User: The target is the PhnB protein from Polyangia.

Target sequence: MRFMMMMMSTEPSESDLPPDPKLGAAIGKFTVEMMKAGVVLMTGGLGPSSMATRIHLEGGVTSAVDGPFPESKELASGFAIIQVKSKEEALEYGRRFMAVHKEALGPSYQGVLEIRPLVGPEDLHR

Starting minibinder: SGWRLIVAVNNDQPKESRELMEQVADLIRAFLYYVNTSGEKKKALDELRDALKTAKEYLSELGFELVVDEEKKEVRITNKQ

Backbone model:
Amino acid sequence: MRFMMMMMSTEPSESDLPPDPKLGAAIGKFTVEMMKAGVVLMTGGLGPSSMATRIHLEGGVTSAVDGPFPESKELASGFAIIQVKSKEEALEYGRRFMAVHKEALGPSYQGVLEIRPLVGPEDLHR
Amino acid sequence: SGWRLIVAVNNDQPKESRELMEQVADLIRAFLYYVNTSGEKKKALDELRDALKTAKEYLSELGFELVVDEEKKEVRITNKQ
Repeated sequence: MRFMMMMMSTEPSESDLPPDPKLGAAIGKFTVEMMKAGVVLMTGGLGPSSMATRIHLEGGVTSAVDGPFPESKELASGFAIIQVKSKEEALEYGRRFMAVHKEALGPSYQGVLEIRPLVGPEDLHR
Repeated sequence: SGWRLIVAVNNDQPKESRELMEQVADLIRAFLYYVNTSGEKKKALDELRDALKTAKEYLSELGFELVVDEEKKEVRITNKQ
């Protein structure tokens, strides 16, 4: 089973402030351990919305809108595509990932990791 | 005068293995940034060595070799011979 894991942006992660290097290192170490366990298909960090562009299509016309998007509360800051045996296994990796944040940033850290199944071409055929 | 990663690979390995290697390379770069900016250099360097051990084992499974030169502060990824 394949899942997308998305770390959701907060106001601090959408700022121009540099990311915490200790957290970045801890995430990197955990991610390599996941890769060695054979569960990671792809992973990456995403820049803040100030680096993003949205393409809108309205009335057959496209337009580009550059960030930042401070009103958007569901912006991703990083992702992993994982392959696991079950949803329960995906949730366990998610809990361990969030524990890395608690250890690196302290017990007052608040964040949201969203875990969603990937839908393949065969799932679109019905 | 800081730590850096050098990726010196060719197309000998499958595309999927090269893509996974590039993801590991990005994770190593993040770790080297932590080492380069840490006020606790000895501790950060010990953590790097530990993380690089796991990375080296995984990269080897993909057909790549990871070599560390502490005098030059270099981490290199190359194809296995």

Model: Every structure and outcome here is a computed prediction, unconfirmed by experiment.

User: Binder A55 grazes target V32, and binder Y58 rests against target M35 and K36. What's the verdict on A55L with Y58L?

Model: Unfavourable, with weaker predicted binding. No reliable pose emerges. Losing the aromatic ring or crowding position 55 could be responsible.

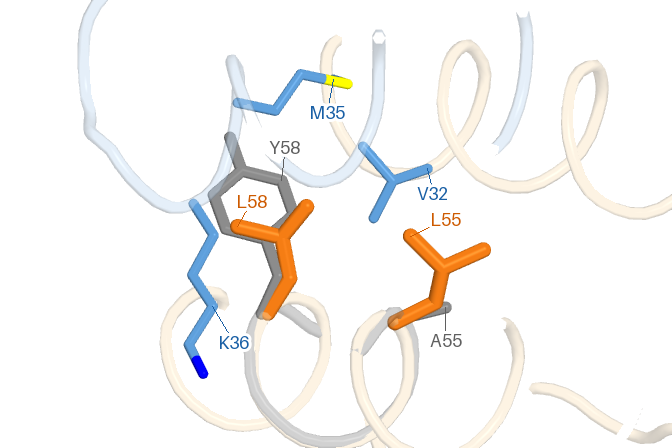
A55L and Y58L overlaid on the earlier pose near target V32, M35 and K36, with old side chains gray, new ones orange and target residues blue. These views use one predicted model apiece and draw its polar contacts as dashes; a bond that most other predictions lack is treated as absent in the text.

User: Consider F31L with Y58R, where binder F31 touches target A25. Does the pair raise, lower or preserve binding?

Model: It lowers predicted binding and leaves the pose uncertain. Arginine may be repelled by target K36, though the trial doesn't separate the changes.

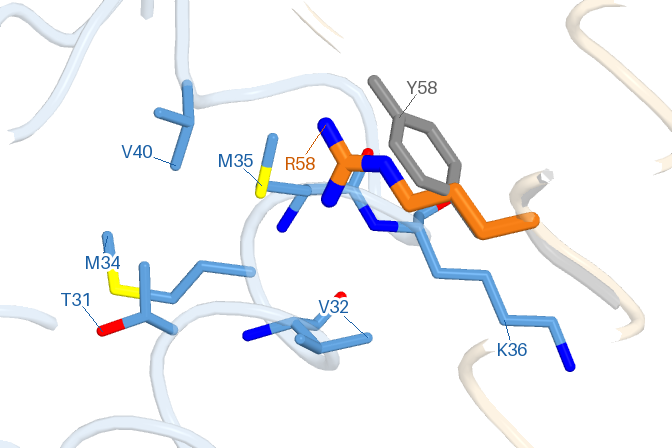
Y58R overlaid on the earlier pose near target M35 and K36.

User: Binder Q23 hydrogen-bonds to the backbone of target T43. Will the target be bound less tightly after Q23H?

Model: No, about equally tightly in the prediction, so the starting design stays. Histidine's placement is uncertain, but glutamine seems replaceable.

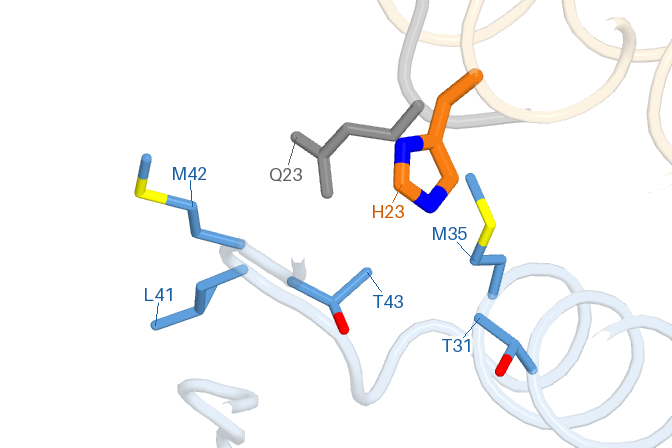
Q23H near target M35, L41 and T43.

User: Binder L20 only brushes target M35 and L41. How does the L20F variant compare with the best design so far?

Model: It is predicted to bind more tightly, and L20F is kept. The larger ring settles against target L41, probably filling out a hydrophobic patch. Target M35 also trades contact with binder V24 for binder Q23 and L27.

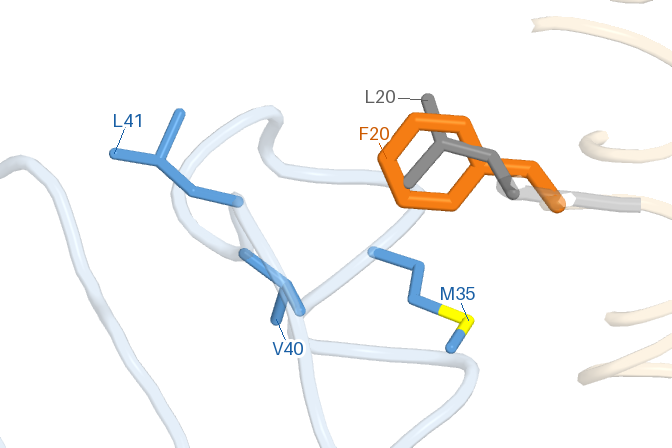
L20F near target M35, V40 and L41.

User: Binder L27 lies against target G28, T31, V32 and M35. Does L27D make this a weaker binder?

Model: Yes, far weaker by prediction, with no dependable pose. Burying a carboxylate on this largely nonpolar surface is probably costly.

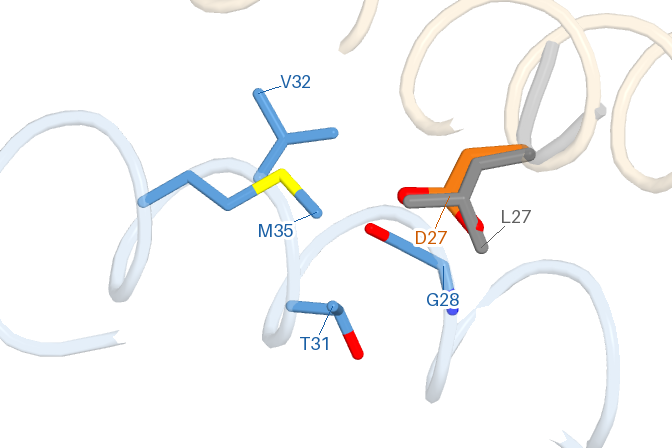
L27D overlaid on the earlier pose near target G28, T31, V32 and M35.

User: Binder A30 skims target G24, and binder A51 meets target K29. Describe the change in predicted affinity from A30E with A51K.

Model: Predicted affinity falls sharply, and the pose is unresolved. Lysine may repel target K29, or glutamate may fit poorly beside target G24.

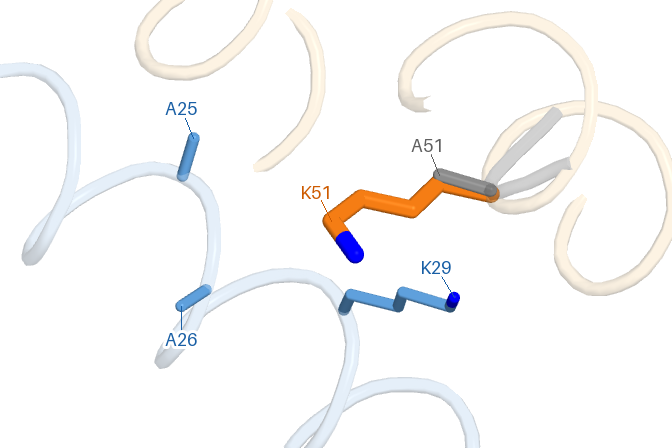
A51K overlaid on the earlier pose near target A25, A26 and K29.

User: Binder Y34 covers target P21, K22 and A25, sharing the last with binder F31. What's the verdict on F31L with Y34H?

Model: Strongly unfavourable, with much weaker predicted binding. There is no trustworthy pose, but shrinking both aromatics plausibly removes useful packing.

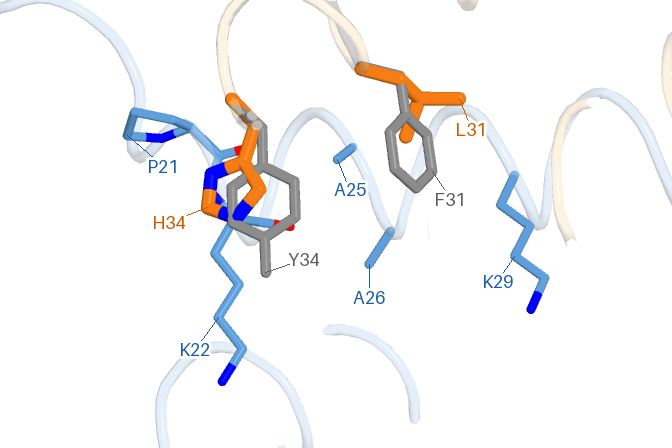
F31L and Y34H overlaid on the earlier pose near target P21, K22 and A25.

User: Consider F31M with Y34F at those same positions. Does this raise, lower or preserve binding?

Model: It lowers modelled binding, and the binder shifts. Its M31 still meets target A25, while its F34 lies on target P19, P21 and G24. Binder L27 loses target G28 and V32, so the shift may loosen the central packing.

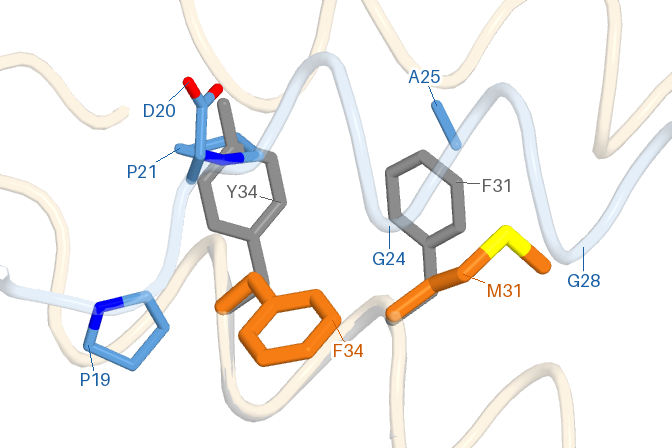
F31M and Y34F near target P19, P21, G24 and A25, with the old binder overlaid on the new pose.

User: Binder L27 sits around target V32, and binder Y34 around target P21 and K22. Will the target be bound less tightly after L27I with Y34R?

Model: Yes, far less tightly in the prediction, without a settled pose. Arginine near target K22 may be unwelcome, as may isoleucine's branching close to the helix backbone.

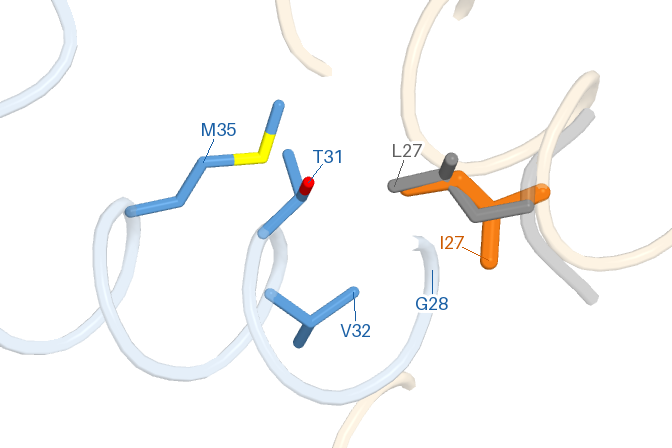
L27I near target G28, T31, V32 and M35.

User: Binder Q23 now touches target M35, and binder F31 still touches target A25. How does Q23L with F31L compare with the best design so far?

Model: It is expected to bind much more weakly, and its contacts are unclear. Every variant containing F31L fares worse, which casts suspicion on that change, but none isolates it.

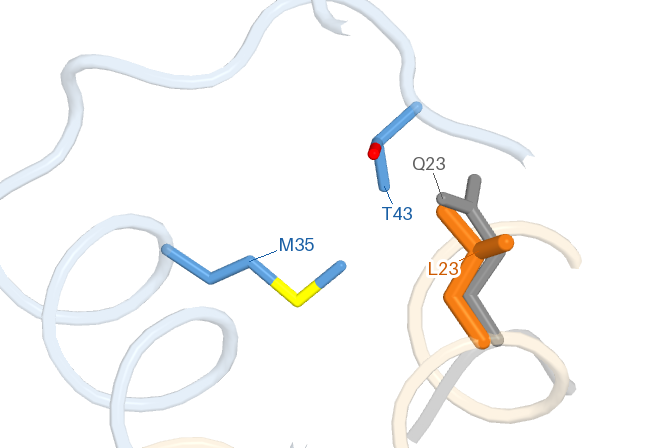
Q23L overlaid on the earlier pose near target M35 and T43.

User: Binder Y58 leans on target M35 and K36. Might Y58H alone make this a weaker binder?

Model: Yes, a far weaker one, as computed. No clear pose results, but the smaller, more polar ring probably covers those long target side chains poorly. That fits the losses in trials containing Y58L and Y58R.

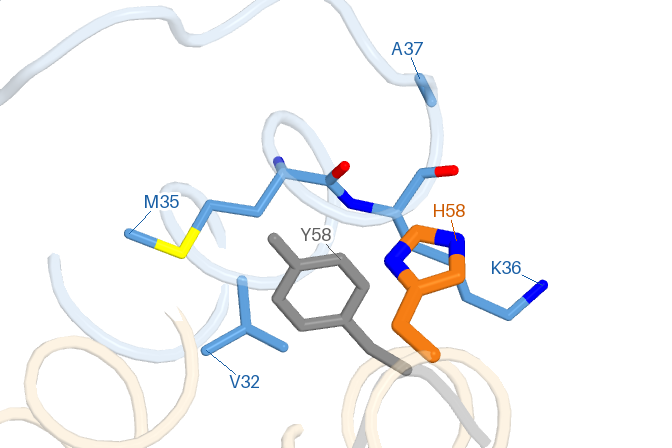
Y58H overlaid on the earlier pose near target V32, M35 and K36.

User: Binder L27 spans target G28, T31, V32 and M35, while binder A51 touches target K29. How does predicted affinity respond to L27N with A51F?

Model: Predicted affinity rises, and both changes are kept. Binder N27 retains target G28 and V32, binder F51 reaches target K29 and V32, and binder V24 also gains target V32. The new ring may make up for leucine's lost packing, while asparagine avoids aspartate's charge. Neither change can be credited alone.

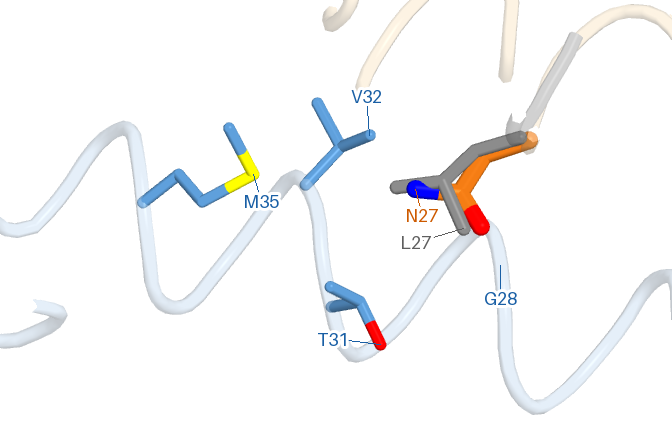
L27N near target G28, T31, V32 and M35.

User: Binder Q23 rests on target M35. What's the verdict on Q23R?

Model: Neutral. Predicted binding is essentially unchanged, so glutamine stays. Arginine touches target M35 and T43, and together with Q23H this suggests a position tolerant of different polar side chains.

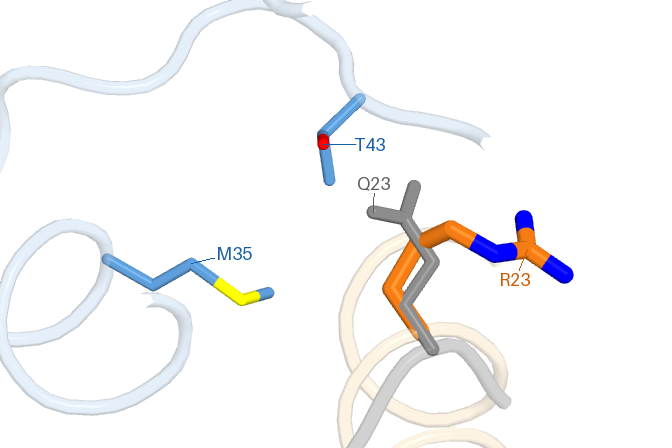
Q23R near target M35 and T43.

User: Consider Y34M, replacing the ring against target P21, K22 and A25. Does it raise, lower or preserve binding?

Model: It greatly lowers predicted binding, leaving no convincing pose. Aromatic rings often stack well on proline, and flexible methionine may be a poor substitute for that flat face.

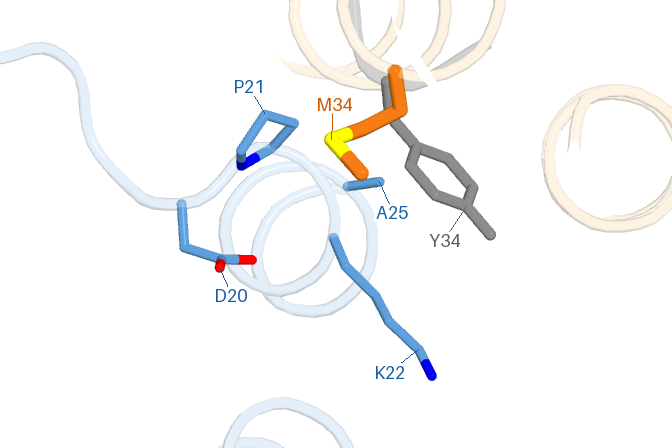
Y34M overlaid on the earlier pose near target P21, K22 and A25.

User: Binder T54 now scarcely reaches target V32, E33 and K36. Will the target be bound less tightly after T54L?

Model: No, more tightly by prediction, and T54L carries forward. Leucine nestles against all three, probably helped by its longer nonpolar reach and its preference for helices. Binder Y58 gains target V32, and the salt bridge to target K36 passes from binder E57 to E61.

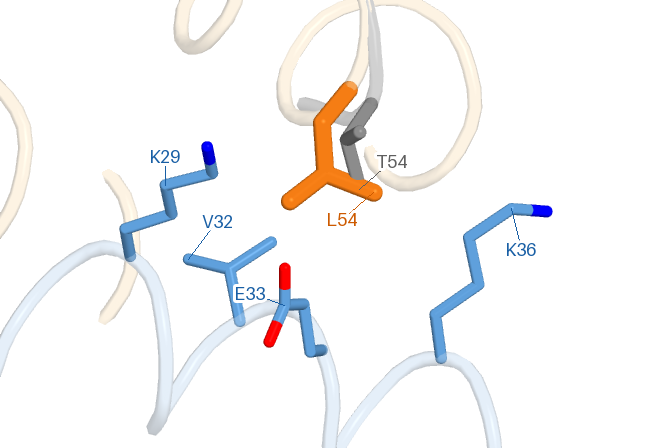
T54L near target V32, E33 and K36.

User: Binder E16 and D26 make no lasting target contact. How does E16K with D26F compare with the best design so far?

Model: It is modelled to bind more tightly, so both are kept. Neither new residue touches the target consistently, and binder F20 loses a contact with target V40, so the contacts don't explain the gain.

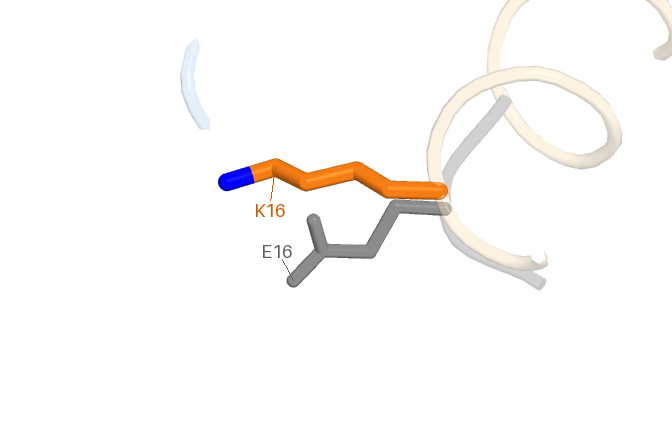
E16K, with no target residue close enough to draw.

User: Binder F31 sits against target A25. Does F31E make this a weaker binder?

Model: Yes, much weaker in the prediction. Glutamate still touches target A25, and binder K16 and F20 gain contacts with target L41 and V40 respectively. The cost of placing a charge against alanine's methyl group probably outweighs these gains.

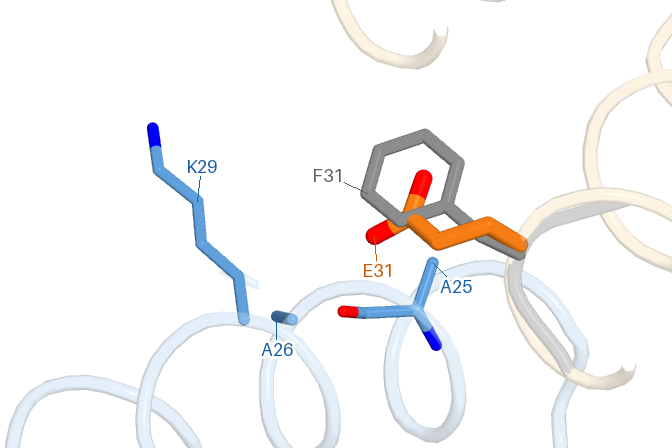
F31E near target A25, A26 and K29.

User: Binder Y34 still covers target P21, K22 and A25. Describe the change in predicted affinity from Y34K.

Model: Predicted affinity falls steeply. Lysine keeps target P21 and K22 but loses target A25. Repulsion from target K22 may contribute, although uncharged methionine also fares badly, pointing to the missing tyrosine ring.

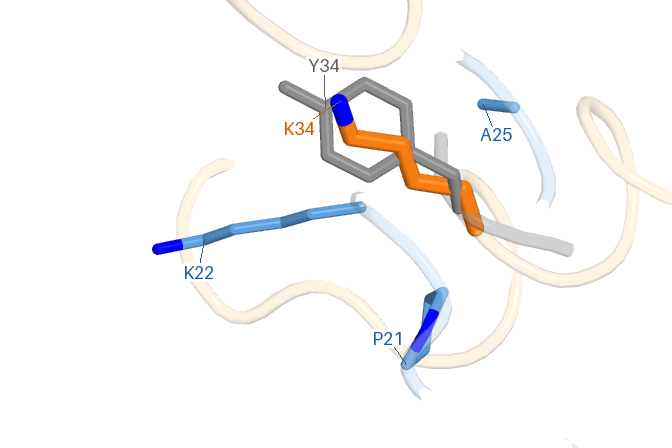
Y34K near target P21, K22 and A25.

User: Binder F20 contacts target M35 and L41, and binder V24 contacts target V32. What's the verdict on F20W with V24I?

Model: Unfavourable, with weaker predicted binding. Binder W20 adds target V40, but binder I24 moves to target M35, and binder Y58 loses target V32. Extra bulk from either change may disturb the packing around that valine.

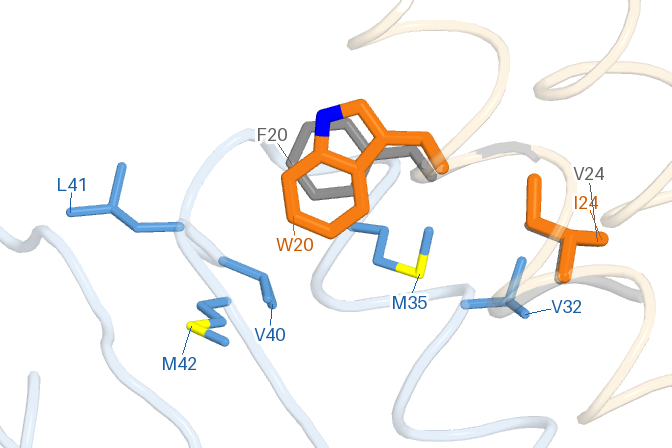
F20W and V24I near target V32, M35, V40 and L41.

User: Which design is best overall?

Model: The one carrying E16K, L20F, D26F, L27N, A51F and T54L. It is predicted to bind far better than the start, with a confidently modelled interface.

Final sequence: SGWRLIVAVNNDQPKKSREFMEQVAFNIRAFLYYVNTSGEKKKALDELRDFLKLAKEYLSELGFELVVDEEKKEVRITNKQ

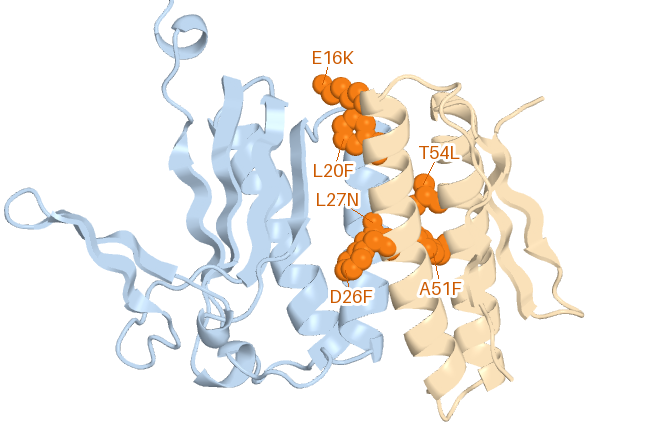
The whole final complex, with the target pale blue, the binder pale orange and side chains that differ from the start as orange spheres.

User: What does this target want from a binder?

Model: The predictions favour aromatic and nonpolar packing along the target's helix from P21 to K36. On the binder's first helix, that means F20 against target M35 and L41, F31 against target A25, and Y34 over target P21, K22 and A25. Binder position 23 tolerates several polar residues, while position 27 accepts uncharged leucine or, alongside F51, asparagine.

On the second helix, they favour bulky binder F51, L54 and Y58 surrounding target V32, with binder E61 pairing with target K36. They disfavour negative charge at binder positions 27 and 31 and any tested replacement of binder Y34 or Y58. Less certainly, they also argue against adding positive charge beside the target's lysines or further enlarging binder positions 20 and 24 together.